Fitting a nanobody to a hemerythrin domain

The surface this nanobody covers is mostly helical, a patch of greasy side chains mixed with polar and charged ones. It belongs to a hemerythrin domain-containing protein from Nannocystis. All the structures and binding outcomes here are computed, and none has been measured.

The target sequence: MASIVDHLREEHERLRHSVRCLYSIAAGVDPQQQFYQLLCQYTAYARAEERILYSYMLHVRHLRERAVQGLEEHEQLDALFCRAEQTPCGCARWNATVRQLCERMSRHLREEERSLFELARTALTGQEAAGLGICFVAERTRVYRDLVHLKETTGPNPR

The starting nanobody: QVQLQESGGGLVQPGGSLRLSCAASGSISSILWMGWYRQVPGKERELVATILELDVTIFADSARGRFTISRGNAKNTVYLQMNNLKPEDTAVYYCWSIESSYKLVDTWGQGTQVTVSS

Computed backbone of the complex, before any changes:
């Protein structure tokens, strides 16, 4: 059965792909659409990881420090996403912010793969890790749906 | 706001059993996890067992196999069944919950004493 670490690894690969797409900006690619995709994907991943895995780790002594680090890294990423959202797409400031975001994201993913995944694997039984995996997927799906719904409901200008 | 109320602690002989209860009230729809921690005087609180939605459970190594955690019919009550109790299980047991709010706000009960001694 797929564990929470397996699902996080899959999410990391999807995020890494989206970062590469946004950072490269090939001819014909819509950078605003690519940024929005990464924002929704990241936010759903981050909220689910916090709620399902970090919340458990905060209350296990030898895991606590790693969870605090992850929360701080997510706060930094959240701030960069917020800054980019408030900046006109494609301007020099936006490009600089997106570059910083992509670099910070890549570092965050590597750090989790280097440390977090092994800590989670050793702390949880196979059954526990599989159960958290189910919960992570459900929470990520719920957050993603709510983000897309929110965007749709803030849309039309009244005439 | 979530409030937690524990019950069921007491004095028991080694090998005995106790069942702890925790009732949540207030903003209970936002609860992700409920569970039990314990604290021996002079030491940090440590995890005993937790349960989240979909009845996924996690146990500390010291509790696995001897303790079970379950949810009541109303979903706002969590039980810790403690079997084959040992003197090392003596502690104040706290109910704990985590909400799905922006900052992962946790809430603690007042604690209930469990004493295992002959």
């Amino acid at each position: 059965m797929a564990s929470i670490v397996d699902h996080l690894r899959e999410e990391h690969e999807r995020l890494r792909h989206s970062v590469r797409c946004l950072y490269s900006i090939a001819a014909g690619v819509d950078p605003q659409q690519q940024f929005y995709q990464l924002l929704c994907q990241y936010t759903a991943y981050a909220r689910a990881e916090e709620r399902i895995l970090y919340s458990y780790m905060l209350h296990v002594r030898h895991l606590r420090e790693r969870a605090v680090q992850g929360l701080e890294e997510h706060e930094q990423l959240d701030a960069l996403f917020c800054r980019a959202e408030q900046t006109p797409c494609g301007c020099a400031r936006w490009n600089a912010t997106v570059r910083q975001l992509c670099e910070r994201m890549s570092r965050h993913l590597r750090e989790e793969e280097r440390s977090l995944f092994e800590l989670a694997r050793t702390a949880l039984t196979g059954q526990e890790a599989a159960g958290l995996g189910i919960c992570f997927v459900a929470e990520r799906t719920r957050v993603y749906r709510d983000l897309v719904h929110l965007k749709e409901t803030t849309g039309p200008n009244p005439r | 706001q979530v409030q937690l109320q524990e019950s069921g602690g007491g004095l028991v002989q080694p090998g005995g059993s106790l069942r702890l209860s925790c009732a949540a009230s207030g903003s209970i729809s936002s609860i992700l996890w409920m569970g039990w921690y314990r604290q021996v005087p002079g030491k940090e609180r440590e995890l005993v067992a937790t349960i989240l939605e979909l009845d996924v459970t996690i146990f500390a190594d010291s509790a696995r196999g001897r303790f079970t955690i379950s949810r009541g019919n109303a979903k706002n009550t969590v039980y810790l069944q403690m079997n084959n109790l040992k003197p090392e299980d003596t502690a104040v047991y706290y109910c704990w919950s985590i909400e799905s709010s922006y900052k992962l706000v946790d809430t603690w009960g007042q604690g209930t004493q469990v004493t295992v001694s002959s």

Residues are numbered sequentially along each chain, not by an antibody scheme. At the start, the binder's first loop, CDR1, rests L32 on target R51, while W33 hydrogen bonds to target S55 and the backbone of R51. CDR2 lays hydrophobic side chains across the target's Y56, L132 and C135. CDR3 reaches target R51, S55 and H59, and framework R64 forms a salt bridge with target E128. Each round edits the current lead, the best design so far, and is compared with it.

What happens with V56Q in CDR2, plus L104A and D106Q in CDR3? The design ranks far worse. In the current lead, V56 lies against target G131 and C135, L104 against target S55, and D106 grazes target H59. The variant cannot be placed reliably on the target, so its contacts are unknown. Giving up hydrophobic packing in two loops is a plausible cost.

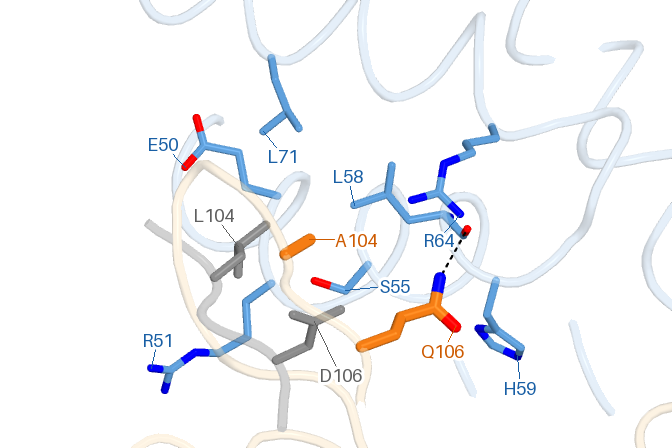
L104A and D106Q near target S55, L58, H59 and L71, with old side chains in gray, new ones in orange and target residues in blue. Throughout, dashed lines are the polar contacts of just the one model drawn; the description keeps to bonds found in a majority of the models.

How about V56H, F59N and D106T? These are predicted to diminish binding sharply, again with no dependable pose. Histidine is larger and more polar than valine and may fit badly against target G131. But binder F59, whose backbone hydrogen bonds to target E128, changes too, so no single edit can take the blame.

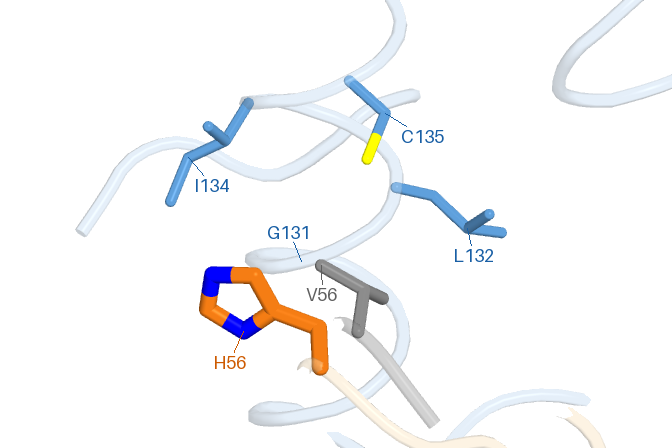
V56H beside target G131, L132, I134 and C135.

What do E53L, L54R, I98T and S101R do together? They rank worse. Before the edits, binder L54 sits on target C135 and I98 on target S55, while E53 hardly reaches the target and S101 has no lasting contact. The new arrangement is uncertain, though putting charged or polar groups in place of hydrophobic packing could explain the drop.

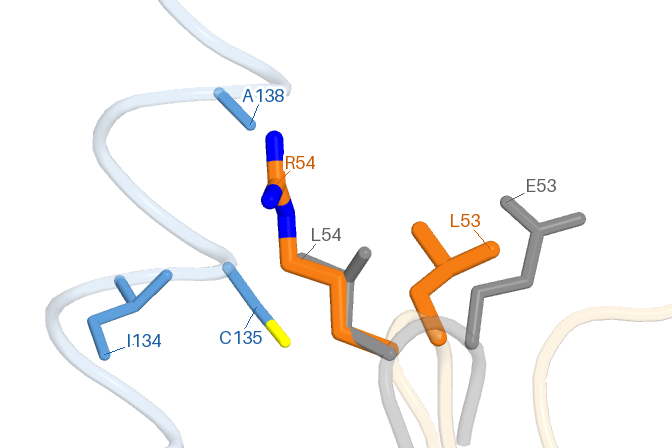
L54R and E53L with target I134, C135 and A138.

And I58R alone, in CDR2? Predicted binding falls steeply. The isoleucine nestles among target Y56, L124, E128 and L132. Arginine might seem a natural partner for that glutamate, but no trustworthy pose emerges. The other neighbors are largely hydrophobic, and the likely problem is accommodating a long, charged side chain among them.

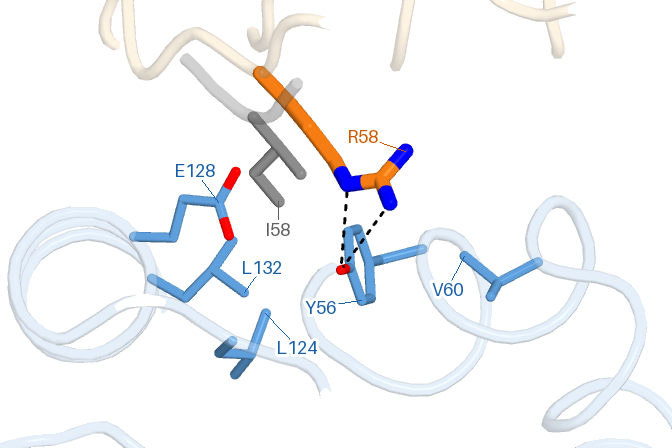
I58R among target Y56, V60, L124, E128 and L132.

Where does the set L32T, I58T, F59N and I98V land? It ranks worse than the current lead, and its placement is unresolved. Every edit shrinks a binder residue that touches the target, from L32 on target R51 to I98 on target S55. Threonine may underfill the greasy site that I58 occupies, though this round cannot isolate that effect.

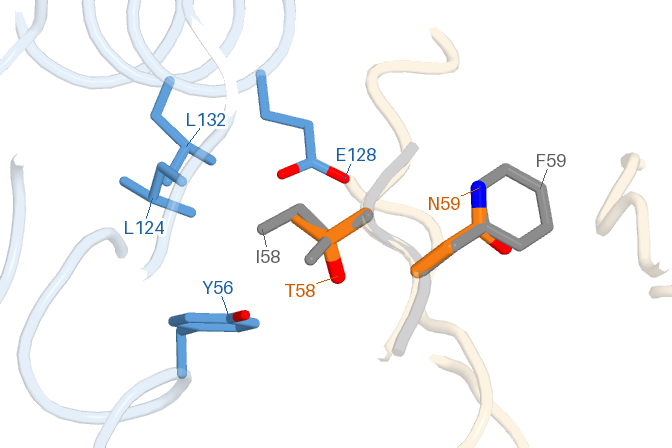
I58T and F59N near target Y56, L124, E128 and L132.

Does F59K matter on its own? Yes, it is predicted to diminish binding. The hydrogen bond to target E128 survives, which makes sense for a bond made by the binder's backbone. Nearby, however, binder V56 loses its contact with target C135. The phenylalanine may help hold CDR2 in shape, a job that a flexible lysine would do less well.

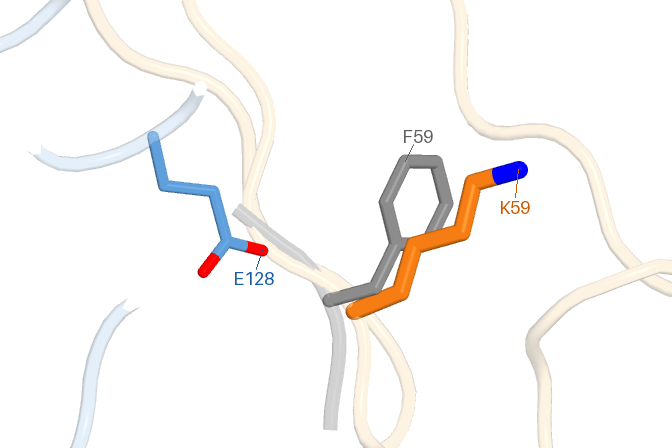
F59K next to target E128.

What about F59Y with S100G and D106V? This combination ranks worse and yields no reliable pose. In the current lead, binder F59 and S100 use their backbones to hydrogen bond with target E128 and R51, respectively. The replacements could in principle do the same, but glycine may loosen CDR3, and the other edits may carry costs of their own.

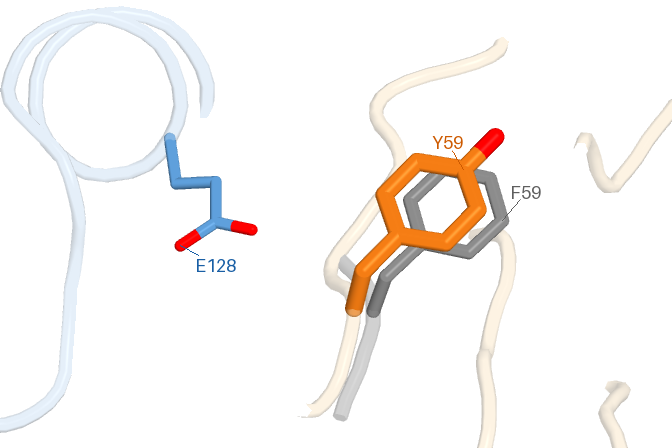
F59Y next to target E128.

What if L32Y, E53F and L54Y add aromatic rings to CDR1 and CDR2? The design ranks better and becomes the current lead. Binder Y32 keeps the leucine's contact with target R51 and adds hydrogen bonds to E139 and R142. Where E53 only brushed target C135, F53 presses against both it and target I52. Binder position 54 trades target C135 for I134 and A138. Broad rings seem to cover this surface more fully, although the credit belongs to the group.

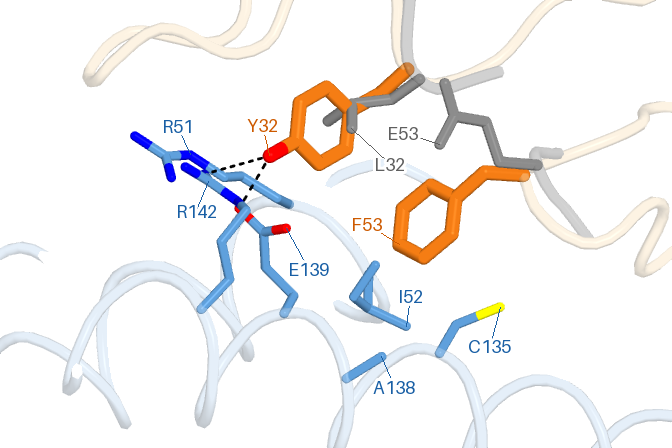
L32Y and E53F with target R51, I52, C135, E139 and R142.

Does D106S, in CDR3, make a difference? The ranking stays about level, and the edit is not kept. In the current lead, D106 leans on target H59, while the smaller serine scarcely reaches it. That suggests the aspartate's charge and contact contribute little here.

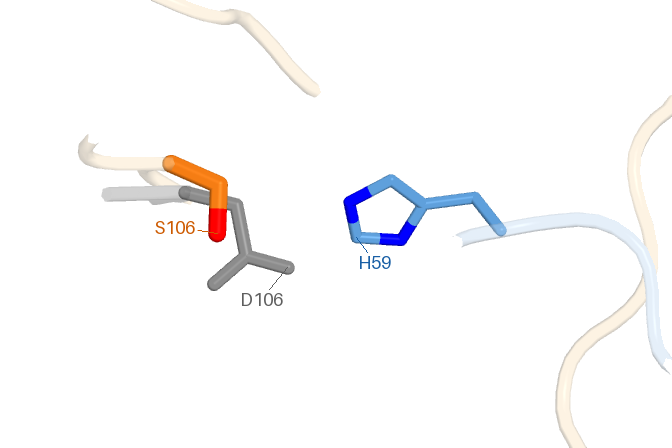
D106S beside target H59.

And D106E at the same spot? It ranks far worse. Locally it looks attractive, since the glutamate keeps the contact with target H59 and adds a hydrogen bond. Across the interface, though, binder F53 loses target I52 and C135, and binder Y54 leaves target I134 for C135 and a hydrogen bond to E139. The longer side chain may shift the whole nanobody, giving up packing worth more than the new bonds.

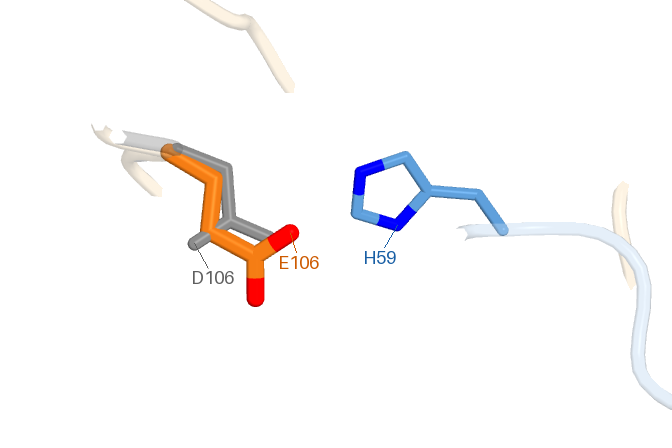
D106E beside target H59.

What does Y102Q do in the middle of CDR3? Predicted binding is essentially unchanged, so the current lead stands. The tyrosine only skims target E75 and D78, and glutamine finds no consistent partner. The ring appears dispensable.

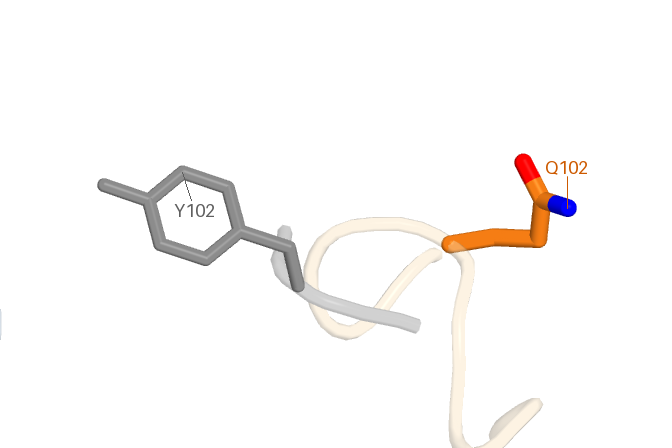
Y102Q, with the old binder laid onto the new pose and no target residue close enough to be drawn.

What if Y102G removes that side chain altogether? This is predicted to boost binding, and it is carried forward. Glycine has no stable contact of its own, but binder I58 regains a contact with target L124. Since glutamine also removes the ring and brings no gain, the benefit may come from glycine's backbone freedom or tiny size letting the loop settle.

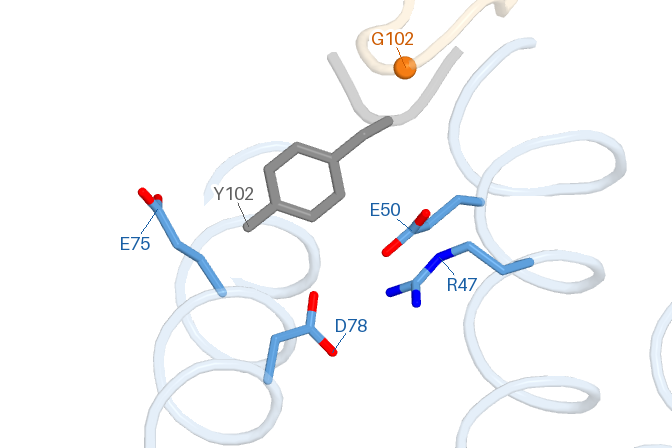
Y102G with target R47, E50, E75 and D78.

How do W33Y, V56M and I58R fare? They rank far worse, and no convincing complex is found. The edits replace the tryptophan that bonds to target R51 and S55 and covers Y56 and L132, along with two well-packed CDR2 residues. I58R is damaging by itself in an earlier round and could be enough here, so this says little about the other two.

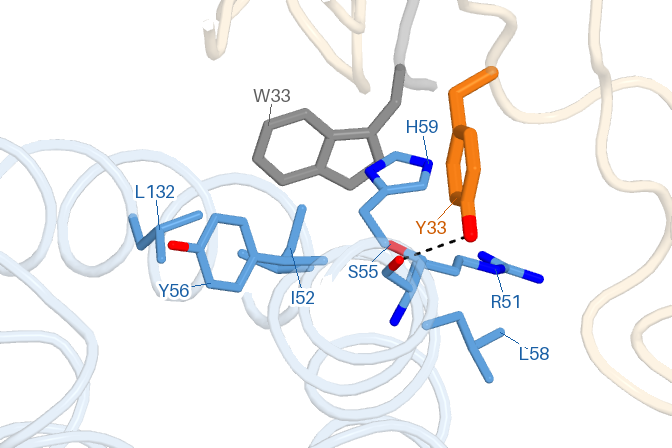
W33Y among target R51, I52, S55, Y56 and L132.

What comes of I98V, which trims one carbon from CDR3? It ranks better and joins the current lead. Valine still rests on target S55, and binder L104 now reaches target L71. A slightly smaller hydrophobic residue may let the loop sit closer while preserving the original contact.

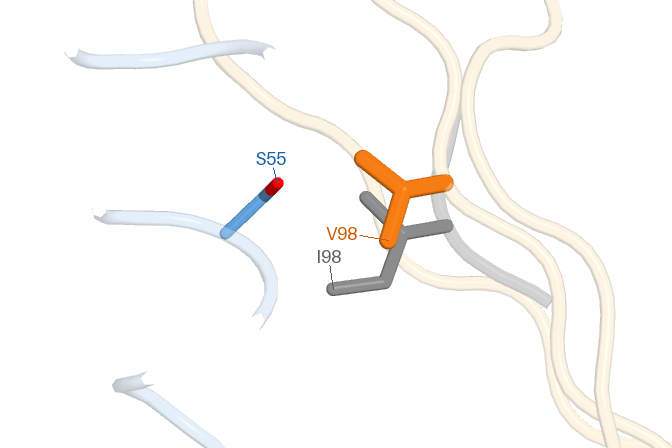
I98V beside target S55.

What about L52V in CDR2 with S100R and S101R in CDR3? Binding is predicted to diminish greatly. In the current lead, binder L52 touches target I52 and C135, S100 hydrogen bonds to target R51, and S101 lies at the edge of that arginine's reach. The variant has no pose firm enough to inspect, but crowding new positive charges near R51 would be expected to cause repulsion.

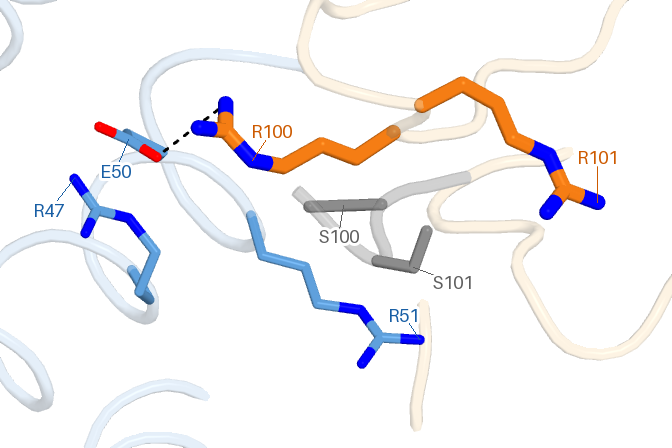
S100R and S101R near target R47, E50 and R51.

How does the mix of Y32L, L52N, S100D and D106S compare? It ranks better, and all four edits are kept. Binder D100 forms a salt bridge with target R51 in place of serine's hydrogen bond. The restored L32 still touches R51 but gives up the tyrosine's hydrogen bonds. Binder N52 retains only faint contacts, and S106 holds target H59 much as the aspartate did.

Elsewhere, binder L47 and T50 settle onto target Y56, and W33 packs against target S55 while losing its bond to the R51 backbone. Binder F53 and E44 lose packing with target C135 and R61, respectively. The salt bridge at position 100 is an appealing explanation for the net gain, but it is never tested alone.

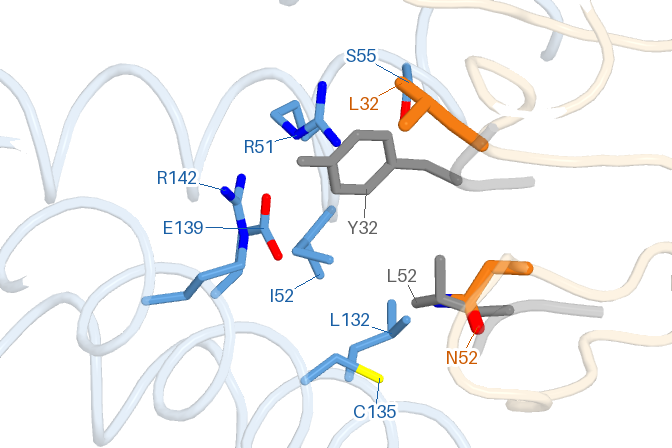
Y32L and L52N with target R51, I52, L132, C135 and E139.

What is the effect of W33F, a smaller ring in CDR1? The design ranks worse. Phenylalanine still lies against target S55 and Y56, but it lacks the ring NH that hydrogen bonds to S55 and no longer reaches L132. Binder T50 also loses target Y56. New contacts elsewhere, including binder I58 with target L132, apparently do not make up for tryptophan's size and bonding.

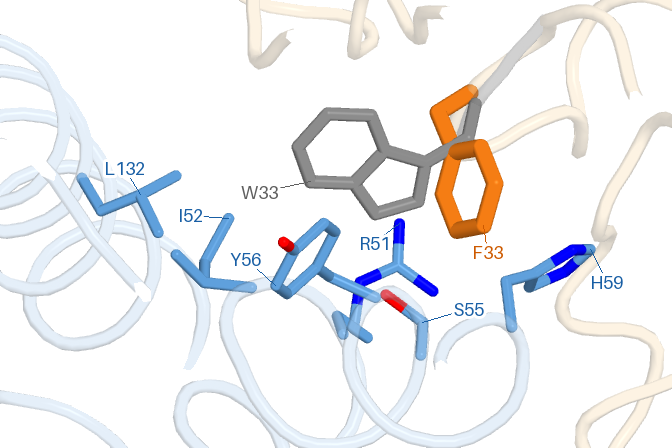
W33F among target R51, S55, Y56 and L132.

And L32E, T57S, F59M and D100Y together? They are predicted to diminish binding and are dropped. The salt bridge to target R51 moves to binder E32, while Y100 touches R51 and hydrogen bonds to target E50. Binder positions 57 and 59 meet target E128 as before. However, binder F53 and Y54 both lose packing against target E139, and S106 loses its hydrogen bond to target H59. Pairing R51 with an acid is evidently not enough to carry this set.

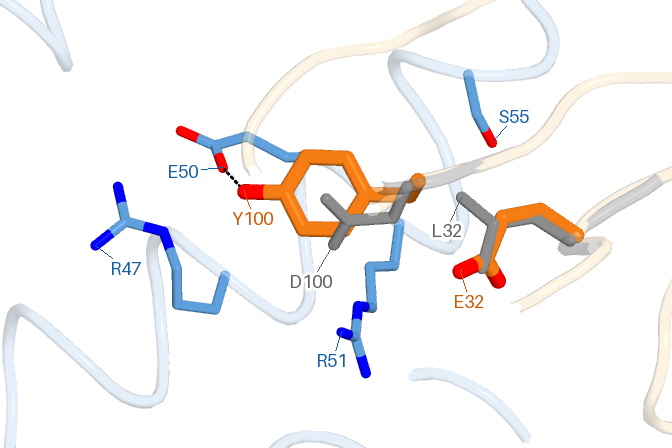
D100Y and L32E near target R47, E50, R51 and S55.

The best design overall is the one produced by Y32L, L52N, S100D and D106S. It ranks far better than the starting nanobody, and its interface is predicted with confidence. With position 32 back to leucine, its net edits are L52N, E53F, L54Y, I98V, S100D, Y102G and D106S.

Its sequence: QVQLQESGGGLVQPGGSLRLSCAASGSISSILWMGWYRQVPGKERELVATINFYDVTIFADSARGRFTISRGNAKNTVYLQMNNLKPEDTAVYYCWSVEDSGKLVSTWGQGTQVTVSS

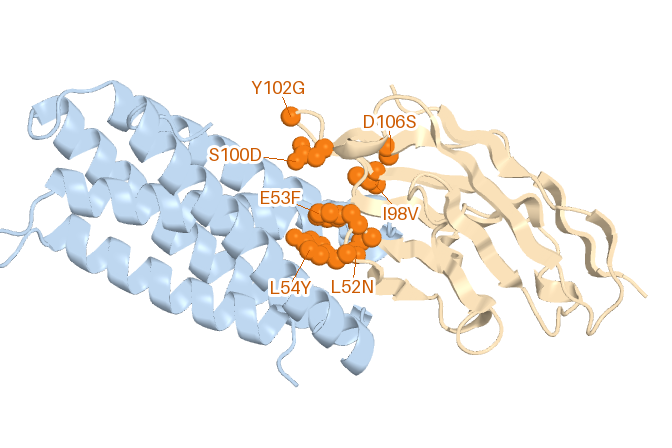
The whole final complex, with the target in pale blue, the binder in pale orange and side chains that differ from the start as orange spheres.

The predictions favor a binder with a hydrophobic center: tryptophan at 33 to bond with target S55 and cover Y56 and L132, isoleucine at 58 beside target Y56, and phenylalanine at 59, apparently as support for CDR2. Single edits back each of those choices, as they do valine at 98 and glycine at 102. Grouped edits give softer support to a compact valine at 56, aromatic rings at 53 and 54 over target I52 and the helix bearing C135 and E139, and aspartate at 100 facing target R51. Beside target H59, a short serine or aspartate suits binder position 106.

They disfavor arginine at binder position 58, lysine at 59, a smaller ring at 33, glutamate at 106 and, more tentatively, positive charge near target R51. They also suggest that a new hydrogen bond is a poor trade when it comes with the loss of aromatic packing across the interface.